Biochemist: The target is a DUF4240 domain-containing protein from Actinomycetes.

Target sequence: MTARETDWWSLLRELDDPEHVQFPKGYRHAEARARFERLVTRLETDFACRSTVDRSVQDASHHGDVVIPGDRTVSGERIYIRISNFGDLAVYSPENLGCYTDAEKSDVLHDEDRRRVESALTDLGYLNVPEDLLSEPYDGRSALASYLLPRYPPSWFIRFFDYL

Starting minibinder: SASEIARKIRKIIINAKEIGKKEAKEKLTEYINSEEVQDLSEEERIEVGKSARKVVRMSAENLEIKEELLGGVEKLLGVDKVLNQ

Predicted structure:
């Protein structure tokens, strides 16, 4: 693992509260929603689009989703963005989450599309965590492992970005 | 390459709820029977199957549909027994 991956793992393990699987301790719902709404507005401005937004996420470790329609991206691919309830974490992917490795995203998305999403996330204080990192089997301290069959152990993605 | 083939398979599986399970099965069958996939070596087919499994490890969303489609993919690739050891 590189030093960058080690820095991410320190953060993910710190965020992995064994007693709080949906929201971190002291989660400020109104502040999180306000920042998410600013992200939606920023993305709709930058892509000159009307996005599809899931504002009604329940029973999950993530806050909401924004989808940029493919007819508004340079690459022609729709872009799916998801915000975690934890640690300012965000992920994005062309088409849908889990479709691509991080290397494949670079091949599929035009640089302008990628920069627009990443700058919006960064400017609003989100941390764009590598999706490949999150694909690793969950080996943390919460009861998440009890939600799935042993053949398909949960990942770190499920811990921070999925329905529970 | 095996990576690109696995990506196309993952894309169909992840979008199965939107397009419908029947349509997803038809698309997977057609693609796996294509010359591109049939030209893969046994080791490359195993790599494709392992990579496609990421759709379950990445997210539990729609798990029942994903498990069914993955099972079909692994059988069509001929790797179900190797991957289920």
């Amino acid at each position: 693992m590189t030093a960058r991956e080690t820095d991410w793992w320190s953060l993910l393990r710190e965020l992995d509260d064994p007693e709080h699987v949906q929201f971190p301790k002291g989660y400020r719902h109104a502040e999180a929603r306000a920042r998410f709404e600013r992200l939606v507005t920023r993305l709709e401005t930058d892509f000159a689009c009307r996005s599809t937004v899931d504002r009604s996420v329940q029973d999950a470790s993530h806050h909401g989703d924004v989808v940029i329609p493919g007819d508004r991206t340079v690459s022609g691919e729709r872009i799916y963005i998801r915000i975690s309830n934890f640690g300012d974490l965000a992920v994005y992917s062309p088409e849908n989450l889990g479709c691509y490795t991080d290397a494949e995203k670079s091949d599929v998305l035009h640089d302008e599309d990628r920069r627009r999403v990443e700058s919006a996330l960064t400017d609003l204080g989100y941390l764009n965590v590598p999706e490949d990192l999150l694909s690793e089997p969950y080996d943390g301290r919460s009861a998440l492992a009890s939600y799935l069959l042993p053949r398909y152990p949960p990942s770190w993605f499920i811990r921070f970005f999925d329905y529970l | 390459s095996a990576s690109e083939i696995a990506r196309k398979i993952r894309k169909i599986i992840i979008n199965a709820k939107e397009i419908g399970k029947k349509e997803a099965k038809e698309k997977l069958t057609e693609y796996i029977n294509s010359e591109e996939v049939q030209d893969l070596s046994e080791e490359e087919r195993i790599e494709v199957g392992k990579s496609a499994r990421k759709v379950v490890r990445m997210s539990a969303e729609n798990l029942e549909i994903k498990e069914e489609l993955l099972g079909g993919v692994e059988k069509l690739l001929g790797v179900d027994k190797v991957l289920n050891q």

Structural biologist: Every structure and binding outcome here is computed, not measured.

Biochemist: The first step gives the binder methionine in place of Arg7. Is that an upgrade or a downgrade?

Structural biologist: A predicted upgrade, and it becomes the current lead. In helix 1, both side chains rest against the target's Tyr100 and Glu104. Arginine forms no salt bridge there, so a flexible, nonpolar chain may suit the aromatic ring better.

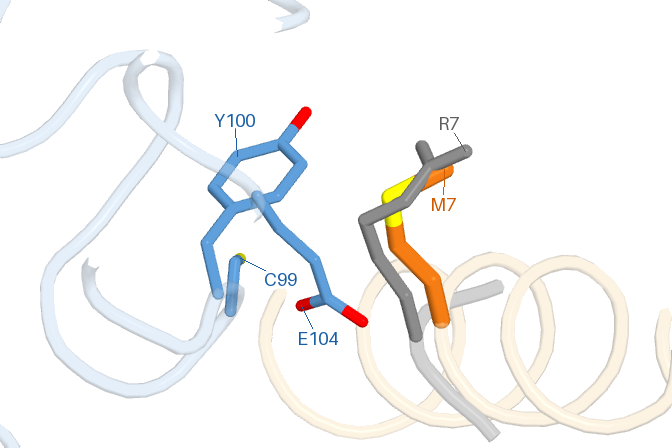
Methionine in place of Arg7, with the old side chain gray, the new one orange, and target residues Cys99, Tyr100 and Glu104 blue. The close-ups each come from a single predicted structure, whose polar contacts are dashed; some don't hold up in repeat predictions, and the text doesn't count them.

Biochemist: Is histidine in place of Ile14 bad news for binding?

Structural biologist: Yes, predicted binding suffers. This helix 1 isoleucine lies against the target's loop at Asn96, Gly98 and Cys99. A polar ring may fit that surface poorly, but the variant cannot be placed with confidence.

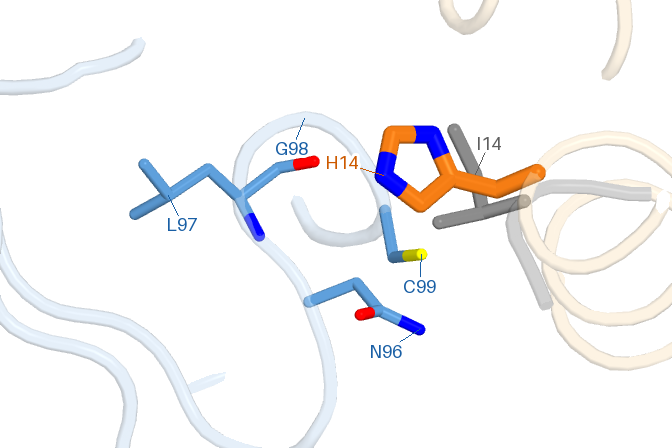
Histidine in place of Ile14, beside target residues Asn96 through Cys99.

Biochemist: Does binding rise with glutamine in place of Asn15 and valine in place of Ser59?

Structural biologist: No, it stays about flat in the prediction, so neither is kept. In helix 1, glutamine only grazes the target's Glu95, losing asparagine's hydrogen bond. In the binder's loop, valine still meets target Phe157 but cannot hydrogen-bond to Asp162. New contacts from binder Ala60 and Leu63 to target Ile158 and Leu149, respectively, may compensate.

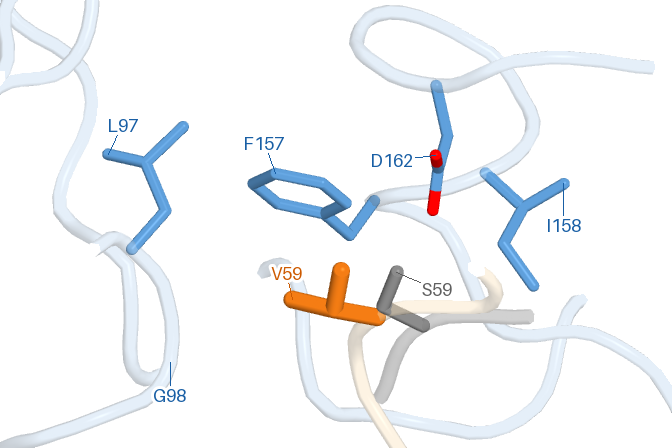
Valine in place of Ser59, near target residues Phe157, Ile158 and Asp162.

Biochemist: With tyrosine in place of Arg10, does the binder retain less affinity than the current lead?

Structural biologist: Yes, it is predicted to retain far less. From helix 1, Arg10 forms a salt bridge with the target's Glu104 and a hydrogen bond to its Cys99 backbone. The variant has no reliable pose, but tyrosine lacks the positive charge and probably cannot reproduce that pairing.

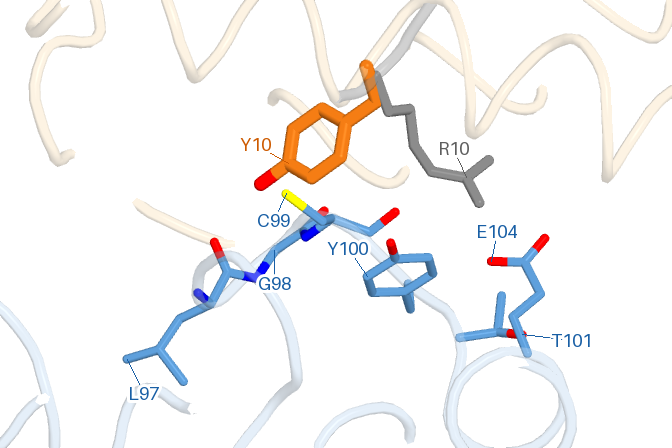
Tyrosine in place of Arg10, overlaid on the earlier design's pose, near target residues Cys99, Tyr100 and Glu104.

Biochemist: Does histidine in place of Glu61 make the binder stick better?

Structural biologist: No, modelled binding is worse. This loop glutamate pairs with the target's Arg82 and leans on Tyr163, though it also sits near the negative Asp162. Histidine's placement is uncertain; my inference is that the salt bridge is worth more than relief from that repulsion.

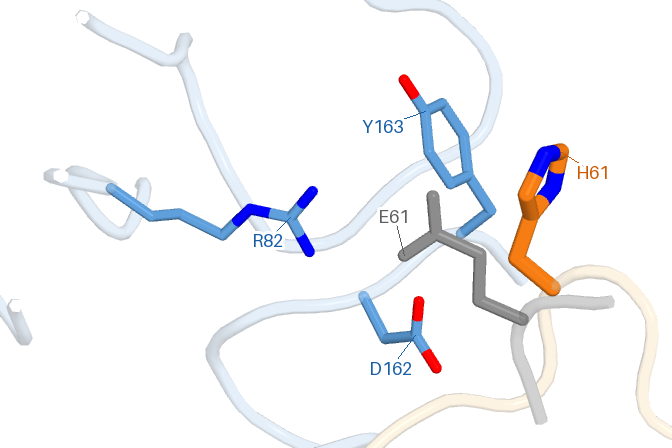
Histidine in place of Glu61, with target residues Arg82, Asp162 and Tyr163.

Biochemist: Take leucine in place of Glu18 with asparagine in place of Ser59. Is that expected to enhance or reduce affinity?

Structural biologist: It is expected to reduce it. Leucine removes the charge behind helix 1's salt bridge to target Arg78, while asparagine may disturb the loop's hydrogen bond to target Asp162. No dependable pose emerges, and this step alone cannot divide the blame.

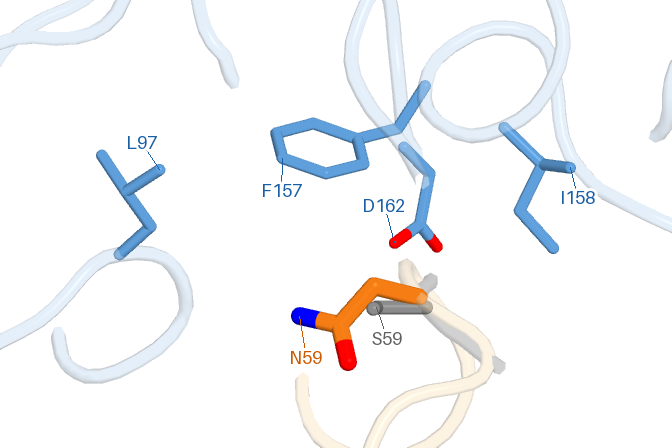
Asparagine in place of Ser59, near target residues Phe157, Ile158 and Asp162.

Biochemist: Phenylalanine in place of Met7, plus leucine in place of Val56: upgrade or downgrade?

Structural biologist: A large predicted downgrade. In the current lead, Met7 meets the target's Tyr100 and Glu104, and Val56, in helix 4, meets its Tyr152. Both replacements are bulkier, so crowding is plausible, but the pose is unresolved and either mutation could be responsible.

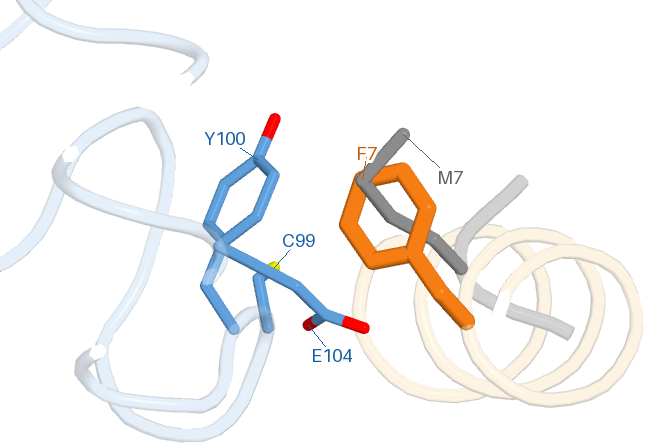
Phenylalanine in place of Met7, beside target residues Cys99, Tyr100 and Glu104.

Biochemist: Is glutamate in place of Lys54 bad news?

Structural biologist: No, the prediction is neutral, and the current lead stands. This helix 4 lysine only brushes the target's Gly98, Tyr100, Asp132 and Ser135, so there seems little to lose. Glutamate makes no lasting contact, while binder Arg57 gains a hydrogen bond to the target's Ser135 backbone.

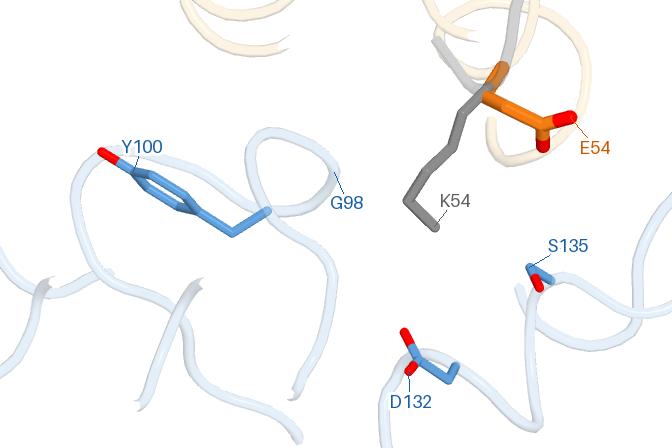
Glutamate in place of Lys54, with target residues Gly98, Tyr100, Asp132 and Ser135.

Biochemist: Does binding rise with glutamine in place of Lys75?

Structural biologist: Yes, computed binding rises, and this becomes the current lead. Neither side chain at this helix 5 position touches the target consistently, so the contacts do not explain the gain.

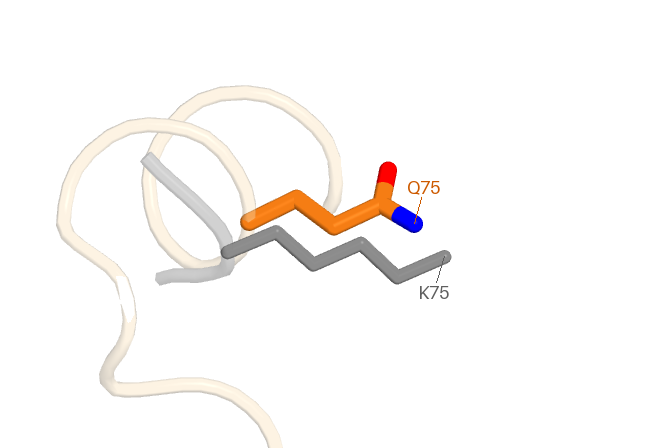
Glutamine in place of Lys75, with no target residue close enough to draw.

Biochemist: Does phenylalanine in place of Ile14 leave less affinity?

Structural biologist: Yes, less is predicted. The ring meets the same target residues, Asn96, Gly98 and Cys99, but contacts shift elsewhere. Some form, such as binder Glu67 against target Tyr152, while binder Asn15 loses its hydrogen bond to target Glu95 and binder Ser59 leaves target Phe157. Together with histidine, this suggests the site prefers a compact aliphatic group to a ring.

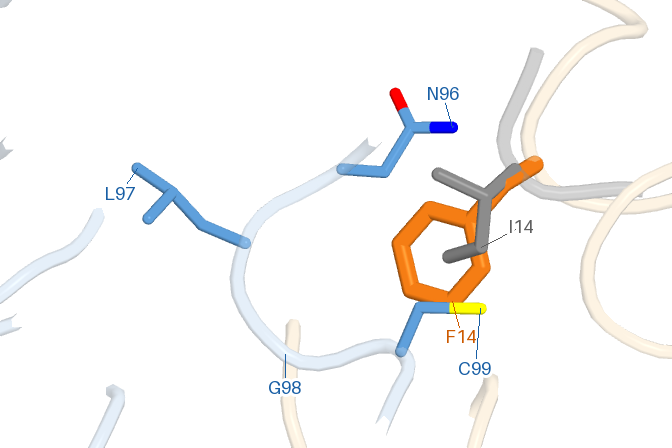
Phenylalanine in place of Ile14, beside target residues Asn96 through Cys99.

Biochemist: Does arginine in place of Lys54 help the binder stick?

Structural biologist: Yes, predicted binding improves greatly, making this the current lead. Lysine only rests against target Gly98. Arginine forms a salt bridge with the target's Asp132, hydrogen-bonds to its Tyr100 backbone and lies against Tyr100 and Thr101. Its broad guanidinium group probably links partners that neither lysine nor glutamate can. Binder Lys11 also gains a salt bridge to target Glu95.

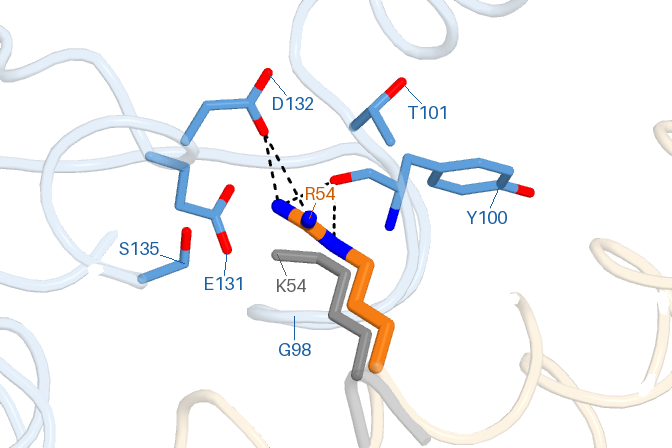
Arginine in place of Lys54, near target residues Gly98, Tyr100, Thr101 and Asp132.

Biochemist: Should glycine in place of Ser59, with arginine in place of Glu74, enhance or reduce affinity?

Structural biologist: The pair is expected to reduce it sharply. Glycine loses the hydrogen bond to target Asp162 and scarcely reaches Phe157; it may also loosen the binder's loop. In helix 5, Glu74 skims target Arg151, whereas arginine finds no stable partner. Other contacts rearrange too, and neither mutation's share is isolated.

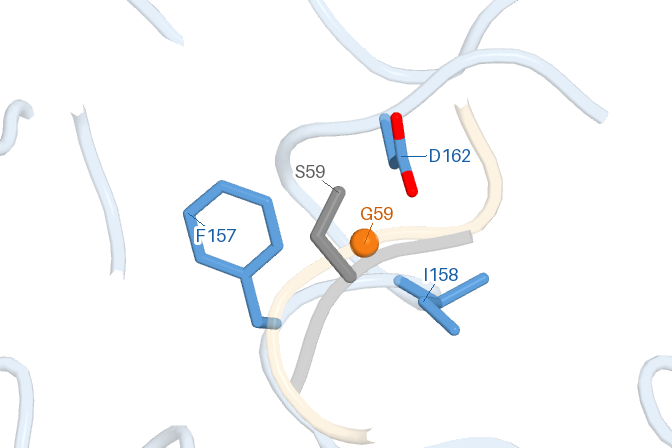
Glycine in place of Ser59, with target residues Phe157, Ile158 and Asp162.

Biochemist: Is phenylalanine in place of Leu70 an upgrade or a downgrade?

Structural biologist: A predicted downgrade. This helix 5 position sits at the rim, where leucine grazes target Arg151 and phenylalanine grazes target Tyr152. Binder Arg53 even trades its proximity to the positive Arg151 for contact with Tyr152, so the contacts offer no clear reason for the loss.

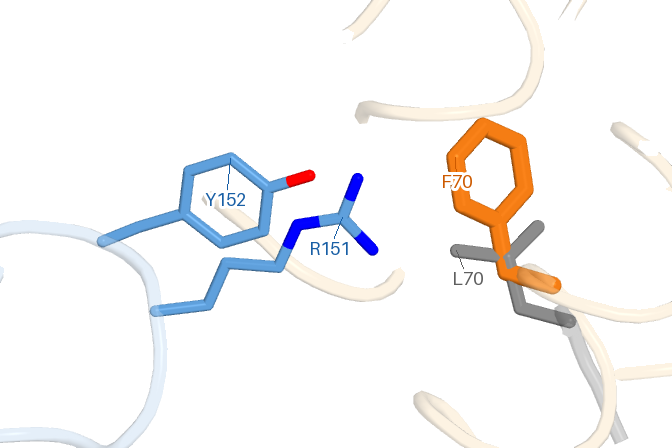
Phenylalanine in place of Leu70, near target residues Arg151 and Tyr152.

Biochemist: Is arginine in place of Lys11, along with serine in place of Arg53, bad news?

Structural biologist: No, good news: predicted binding rises, and both join the current lead. In helix 1, Arg11 keeps the salt bridges to the target's Glu77 and Glu95 and adds a hydrogen bond to its Tyr100. In helix 4, serine removes a positive charge near target Arg151 and settles against Tyr152. Either mutation could help, although binder Glu67 loses its salt bridge to Arg151.

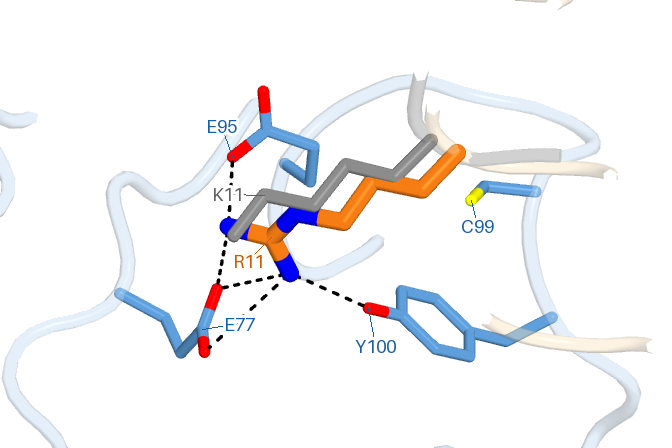
Arginine in place of Lys11, with target residues Glu77, Glu95, Cys99 and Tyr100.

Biochemist: Does binding rise with asparagine in place of Ser59 on its own?

Structural biologist: No, modelled binding falls steeply. Asparagine stays against target Phe157 but loses the hydrogen bond to Asp162, and several helix 1 contacts slip. Valine also loses that bond, yet breaks even alongside another mutation, so the bond is probably not the whole explanation. Asparagine's longer, polar side chain may fit poorly.

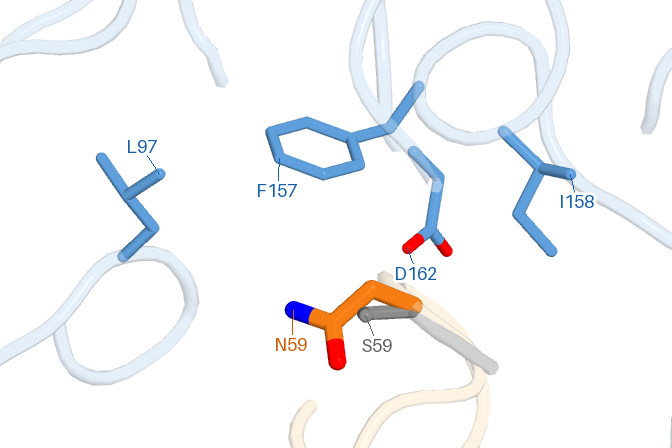
Asparagine in place of Ser59, beside target residues Leu97, Phe157, Ile158 and Asp162.

Biochemist: With alanine in place of Ser3, does the binder retain less affinity?

Structural biologist: No, predicted affinity is about the same, and serine stays. Either residue, near the start of helix 1, only brushes target Glu104. Binder Asn15 loses a hydrogen bond to target Arg78 at no evident cost.

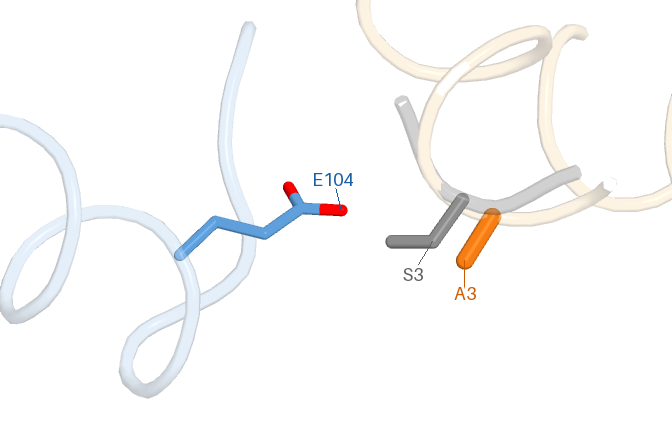
Alanine in place of Ser3, near target residue Glu104.

Biochemist: Which design comes out best overall?

Structural biologist: The one carrying Met7, Arg11, Ser53, Arg54 and Gln75, which has a confident modelled interface and is predicted to bind far better than the start.

Its sequence: SASEIAMKIRRIIINAKEIGKKEAKEKLTEYINSEEVQDLSEEERIEVGKSASRVVRMSAENLEIKEELLGGVEQLLGVDKVLNQ

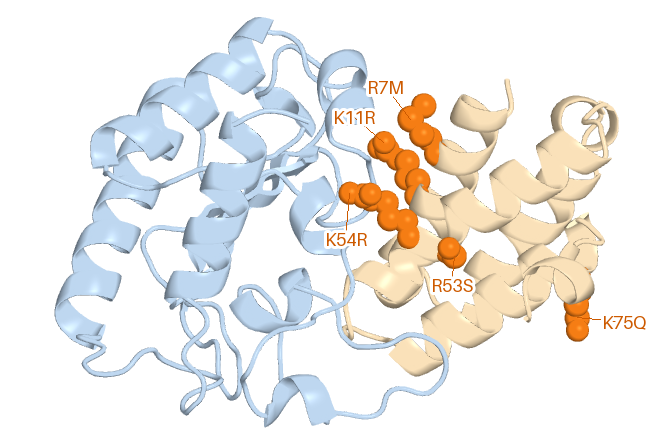
The final complex, with the target pale blue, the binder pale orange and side chains that differ from the start as orange spheres.

Biochemist: So what does this target want from a binder?

Structural biologist: The predictions favor arginines at binder positions 10, 11 and 54, each combining a hydrogen bond with charge pairing: to target Glu104, to Glu77 and Glu95, and to Asp132, respectively. Binder glutamates at 18 and 61 answer the target's Arg78 and Arg82.

Nonpolar contact comes from binder Met7, Ile14, Val56 and the unmutated Met58, which nestles among the target's Gly98, Leu134 and Phe157. A small hydrogen-bonding serine suits binder position 59. Serine at 53 is supported only as part of a pair, and glutamine at 75 is favored for no visible reason.

The predictions argue against rings at binder positions 10, 14, 61 and 70, asparagine at 59, and added bulk at 7 and 56 together.